User: The target is a HutD-family protein from Enterococcus: MFEKKGNQDYVTRAWSGGQTTEILIAPEDSCLTKRNFDFRLSTATVASKTTEFSDFTGYERFIMSLDAPITLQHQNIMIPLQPFEIYRFDGGTTMQSHGKCQDFNVIFKKKYQVSVTVLQNNETVVLFTKGQSILYALQTIKVEVSALETVAEVLLQKGESLVLKGQKQLHVISQKTSFSRNKVAVLTQIKE

The starting design is a 63-residue minibinder: MRRRRVWFPRRLRYRGAEVRFSFPEDGPVDARGRPLVDPDDLSDEAFQRQFRAAARAVLGDDR

The predicted pose of the binder on its target:
Amino acid sequence: MFEKKGNQDYVTRAWSGGQTTEILIAPEDSCLTKRNFDFRLSTATVASKTTEFSDFTGYERFIMSLDAPITLQHQNIMIPLQPFEIYRFDGGTTMQSHGKCQDFNVIFKKKYQVSVTVLQNNETVVLFTKGQSILYALQTIKVEVSALETVAEVLLQKGESLVLKGQKQLHVISQKTSFSRNKVAVLTQIKE
Amino acid sequence: MRRRRVWFPRRLRYRGAEVRFSFPEDGPVDARGRPLVDPDDLSDEAFQRQFRAAARAVLGDDR
């Protein structure tokens, strides 16, 4: 599988504290509200100072801010996170978030092994032999995807994603000549 | 690797992406390392074979 997705493919929904853009839900015929999905990737604009995460008992979650510091709260436990710090928690945990941000979120059934990493310019990653990979661009990048000595080159704009299955590795190259950040993409890898 | 890489002369649209391929100068290879295409064949049929070979090598089978 090799598929580029962008804003024309995403579903965006407003909620009381902001809006959420669904990058990918699997299986394709599943939905968030039915709790019949295997895994789901999303970004959100969190416009409220404090929000509560919805209950996803039976799932695991990763959360990461893309732009601003946030603090997660479970009961009296406060967990400060800088941008791009990934945090994993059980989806049934009562959790609040403090601070406005853009975030990245993965919700997945516990049977899956999920890796979420932030890629730097010029980074090469060996992909899982079995499973699926989703690359989310944080800026305009050139992506080189490799298998069997053949390289496919594709351009991703900020907010676009590339869905991969069956490739060996990828390499990411920033297309900005000057930038203040060295984080260029978020890579999610999923296998059973 | 000592073999030079060459770029396929056309960009191709594949599942929402505009894609460019590169491969060793002796062409793209199958799973056993055997060449899949003749770079000297410029016919439209050869172009379609080259696209299918490159797509299988890096994008996987599509049906």

Where do they meet?

Model: Every structure and binding effect here is a computational prediction, not a measurement. The binder's second strand pairs with a target strand at V151 and E153. Binder Y14, V19 and L59 gather around target F2, while V58, on the binder's helix, lies against the target's V145 to A152 stretch.

User: Binder F21 rests on target A152, and A57 grazes target A147, L148 and T150. What's the verdict on F21L with A57L?

Model: Favourable: predicted binding improves, making this candidate the reference, the best design so far. L21 keeps the contact and L57 settles against target T150, although binder R3 loses its salt bridge to target E149. Better nonpolar fit may explain the gain.

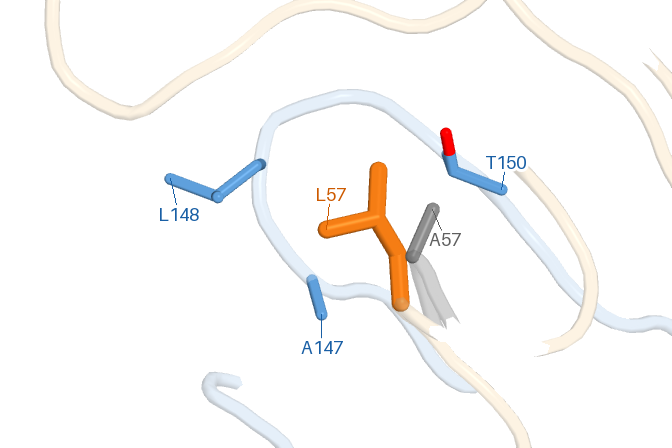
A57L near target A147, L148 and T150, with the old side chain gray, the new orange and the target blue. Throughout, dashed lines are the polar contacts of just the one model drawn; a bond that most other predictions lack is treated as absent in the text.

User: Binder L21 touches target A152, and L59 target F2. Would L21K with L59V bind better or worse than the reference?

Model: Far worse, by prediction, with no reliable placement. Lysine probably brings charge into a nonpolar patch, and valine may fall short of target F2.

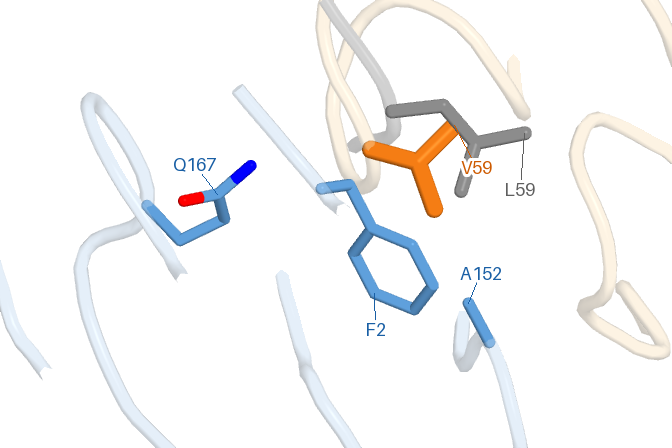
L59V beside target F2, A152 and Q167.

User: Binder P9 has no steady contact, R15 lies against target F2 and E3, and P24 against target E149. R15 and S22 make backbone hydrogen bonds to target K4 and V151, respectively. Do P9T, R15G, S22R and P24L represent an improvement?

Model: Yes, a predicted improvement, and all four carry forward. Both bonds persist, R22 adds packing against target V151, and L24 adds a backbone bond to target E149. Binder R5 trades its hydrogen bond to that glutamate for a salt bridge. Binder L21 and F23 reach target T150 as L57 leaves it, and V58 loses its bond to target Q167. Proline lacks a backbone NH, so replacing P24 plausibly helps strand pairing, though its share isn't isolated.

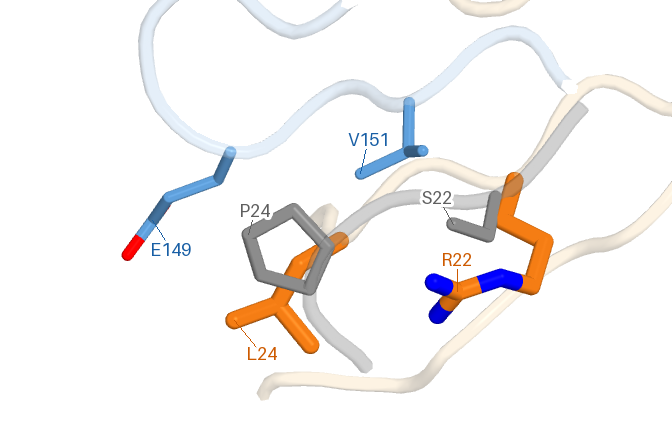
S22R and P24L beside target E149 and V151.

User: Binder Y14 and V19 touch target F2, and V19 also meets target A152. What's the verdict on Y14F with V19I?

Model: Unfavourable, with weaker predicted binding. Both keep their partners, while binder D61 loses a hydrogen bond to target M1. Isoleucine may crowd the site, but the contacts don't settle it.

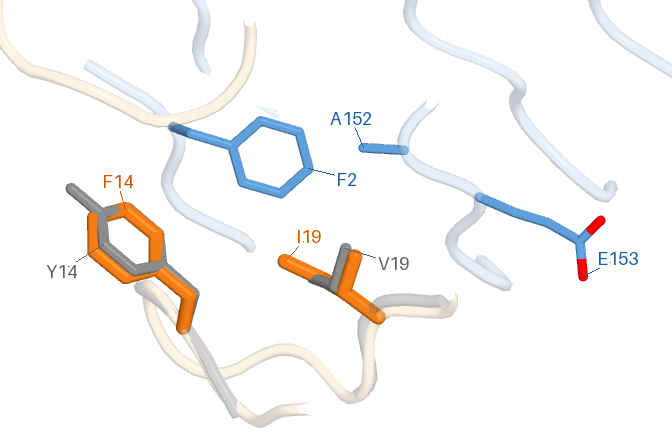
V19I and Y14F near target F2, A152 and E153.

User: Binder R22 and L24 pair with and lean on target V151 and E149, respectively. Would R22Q with L24M bind better or worse?

Model: Worse than the reference, as modelled. M24 keeps leucine's contacts, but Q22 retains only the backbone bond, suggesting that arginine's long side chain supplies useful packing.

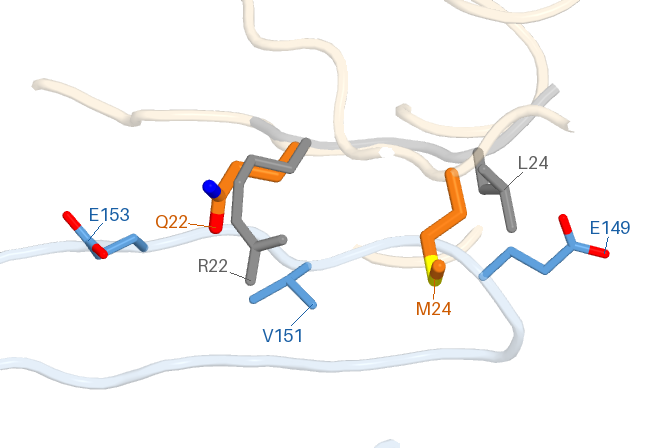
R22Q and L24M near target E149, V151 and E153.

User: Binder Y14 touches target F2, G27 has no steady partner, and D61 bonds to target M1 and touches target K165. Do Y14F, G27A and D61P improve binding?

Model: Yes, a computed improvement, giving a new reference. F14 stays on target F2, A27 has no steady partner either, and P61 only brushes target M1. The contacts don't explain the gain; alanine and proline might stiffen the binder.

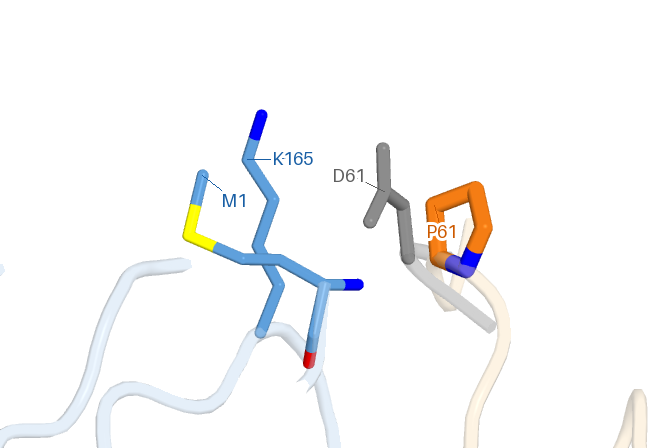
D61P near target M1 and K165.

User: Binder A17 touches target K4, and R22 now forms a salt bridge with target E144 besides holding V151. What's the verdict on A17V with R22L?

Model: Unfavourable, with much weaker predicted binding and an uncertain pose. Leucine cannot form that bridge, and valine may crowd target K4.

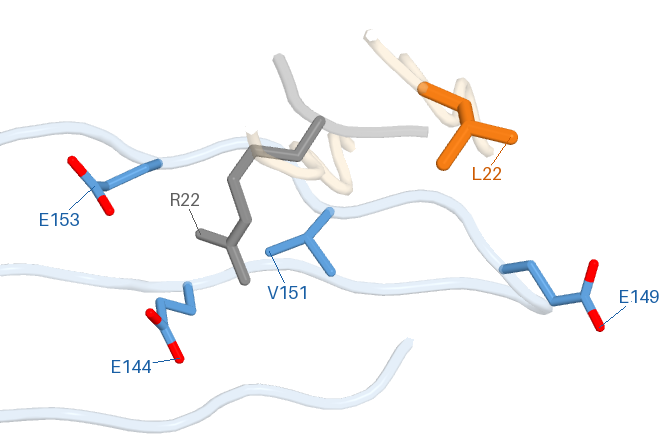
R22L laid onto the earlier design's pose, near target E144, E149, V151 and E153.

User: Binder V19 sits against target F2 and A152, and F23 against target T150. Would V19A with F23T bind better or worse?

Model: Far worse than the reference, by prediction. A19 loses both partners and merely skims target E153 and V154. T23 keeps its contact and adds a hydrogen bond to target T150, which apparently cannot offset the lost hydrophobic bulk.

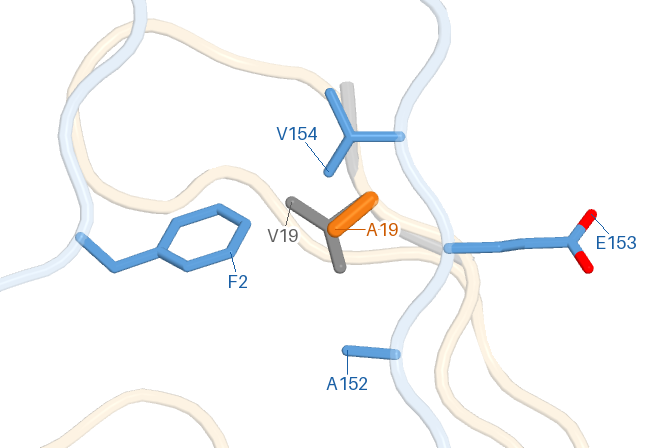
V19A near target F2, A152, E153 and V154.

User: Binder L21 contacts target T150 and A152, F23 meets target T150, and P61 brushes target M1. Are L21F, F23I and P61L an improvement?

Model: No, a large predicted regression. F21 keeps only target A152, which binder V58 loses, while I23 and L61 hardly reach the target. Binder L59 and G60 gain backbone bonds to target M1, but disturbed central packing probably outweighs them.

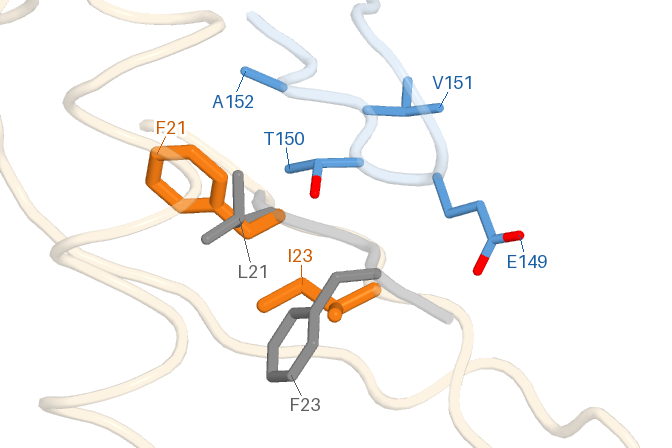
L21F and F23I near target E149, T150, V151 and A152.

User: Binder F14 touches target F2, and E18 skims target E153 and V154. Binder R20 holds target E153 by backbone bond, packing and salt bridge. What's the verdict on F14L, E18D and R20D?

Model: Unfavourable: computed binding is much weaker. L14 and D18 keep similar contacts. D20 retains the backbone bond but puts negative charge beside target E153, so repulsion is a likely contributor.

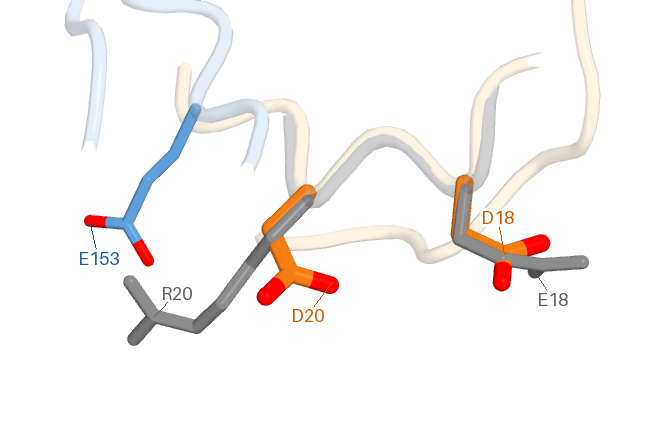
R20D and E18D beside target E153.

User: Binder E18, R20, L21 and R22 still line the target strand from T150 to V154, with R22 bridging to target E144. Would E18D, R20A, L21M and R22K bind better or worse?

Model: Far worse, as modelled. A20 keeps only its backbone bond, and K22 switches its salt bridge to target E153. M21 loses target T150, binder V58 loses target A152, and D18 stays peripheral. The replacement bridge seemingly cannot cover these losses.

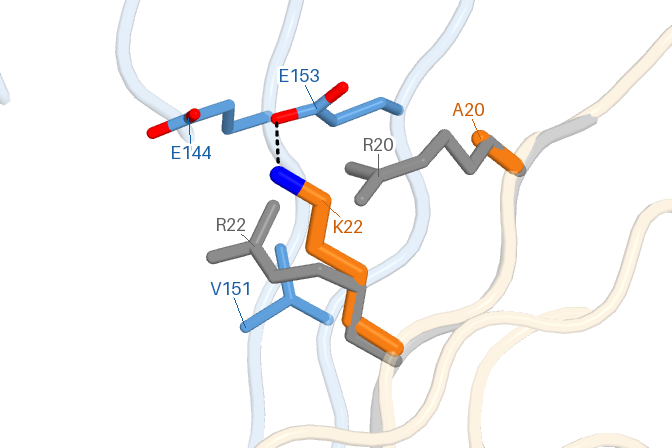
R22K and R20A near target E144, V151 and E153.

User: Binder W7 touches target E149, V19 target F2 and A152, and R22 target E144 and V151. Do W7R, V19A and R22Q improve binding?

Model: No, a large predicted regression, without a dependable pose. V19A and R22Q each appear in earlier weaker candidates, so lost packing is plausible, but no substitution is isolated.

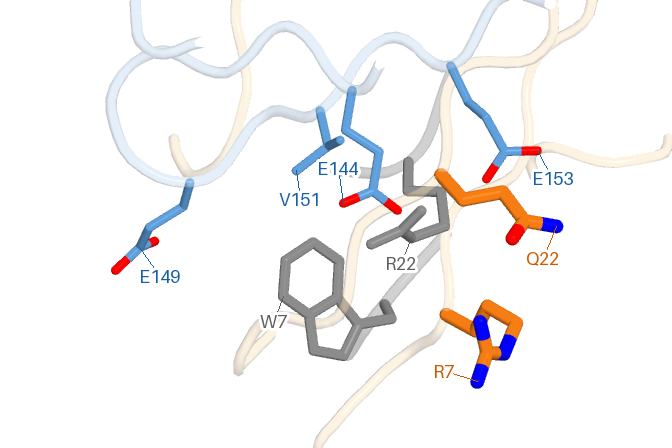
R22Q and W7R laid onto the earlier design's pose, near target E144, E149, V151 and E153.

User: Binder R10 has no steady target contact, and F23 rests on target T150. What's the verdict on R10A with F23A?

Model: Unfavourable, with much weaker binding expected. A10 also lacks a partner, and A23 only grazes target E149 and T150. The ring may support the interface or the binder's own fold, though R10A could also matter.

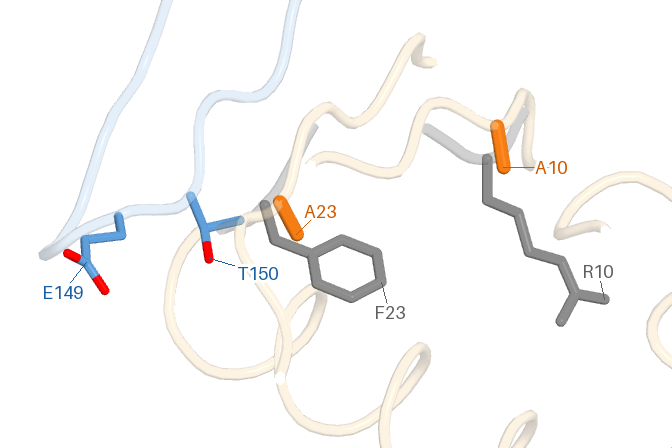
F23A and R10A, with target E149 and T150.

User: Binder E18 skims target E153 and V154, while E25 has no steady partner. Would E18D with E25V bind better or worse?

Model: Better than the reference, by prediction, so both carry forward. Neither gains a contact; binder F23 even loses its packing against target T150, and L24 its backbone bond to target E149. The contacts leave this gain unexplained.

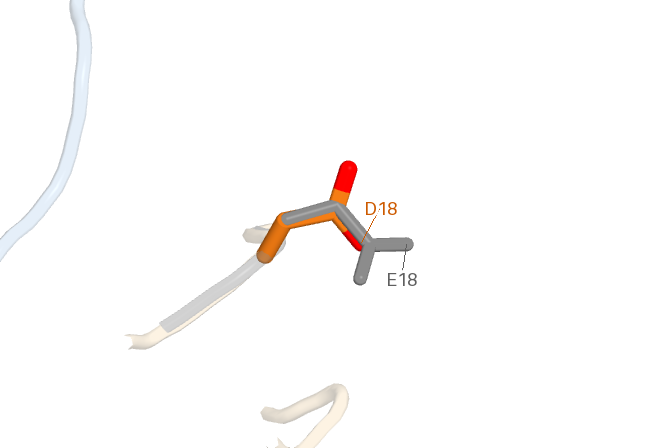
E18D, with no target residue close enough to draw.

User: Binder L21 touches target T150 and A152, R22 holds target V151, and G60 brushes target M1 and K168. Are L21D, R22W and G60A an improvement?

Model: No, a large computed regression, with no trustworthy placement. Burying aspartate is probably costly, echoing the L21K candidate, and tryptophan may fit poorly.

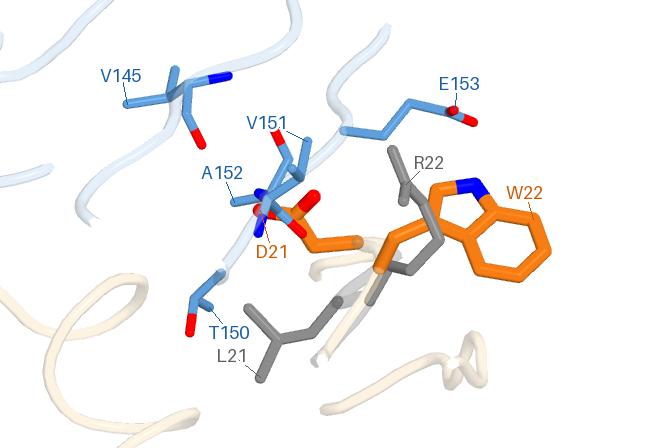
R22W and L21D laid onto the earlier design's pose, near target V145, T150, V151, A152 and E153.

User: Binder G15 bonds to target K4, R20 holds target E153, F23 now grazes target E149 and T150, and L59 touches target F2. What's the verdict on G15E, R20H, F23W and L59Y?

Model: Unfavourable: predicted binding is far weaker. E15 trades its backbone bond for contact with target E3, H20 keeps only its backbone bond, and Y59 leaves target F2. Gains, including W23 against target T150 and binder L24's restored backbone bond, apparently cannot compensate.

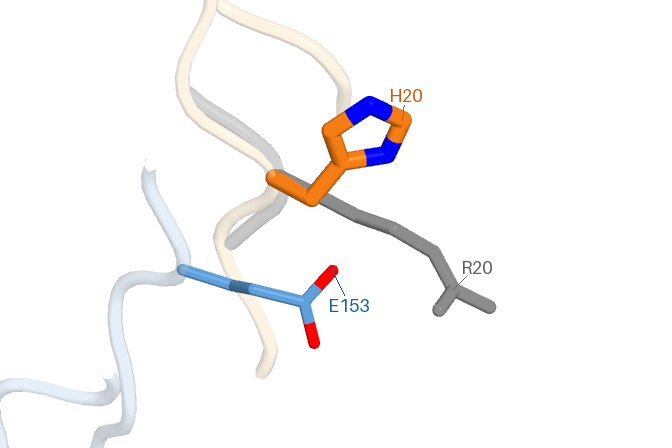
R20H beside target E153.

User: Which design is best overall?

Model: The candidate that adds E18D and E25V, also carrying P9T, Y14F, R15G, F21L, S22R, P24L, G27A, A57L and D61P. It has a confidently modelled interface and far better predicted binding than the start: MRRRRVWFTRRLRFGGADVRLRFLVDAPVDARGRPLVDPDDLSDEAFQRQFRAAARLVLGPDR

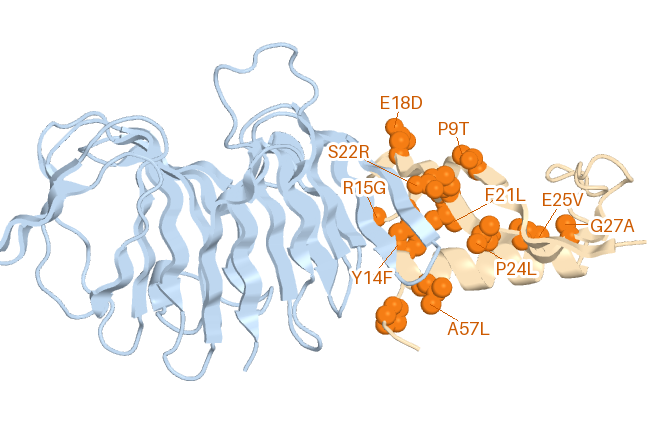
The final complex, with the target pale blue, the binder pale orange and side chains that differ from the start as orange spheres.

User: What does this target want from a binder?

Model: The predictions favour backbone pairing from binder positions 15, 20 and 22 to target K4, E153 and V151, respectively. Arginines suit this acidic edge: binder R5 and R20 form salt bridges to target E149 and E153, while R22 lies along target V151.

They also favour nonpolar side chains: binder F14, V19 and L59 around target F2, L21 and V58 over target T150 and A152, and W7 and L24 against target E149.

They disfavour charge at binder position 21, shrinking V19, and replacing R20, R22 or F23, although F23's role is unclear. Every candidate combines substitutions, so each single-position preference remains an inference.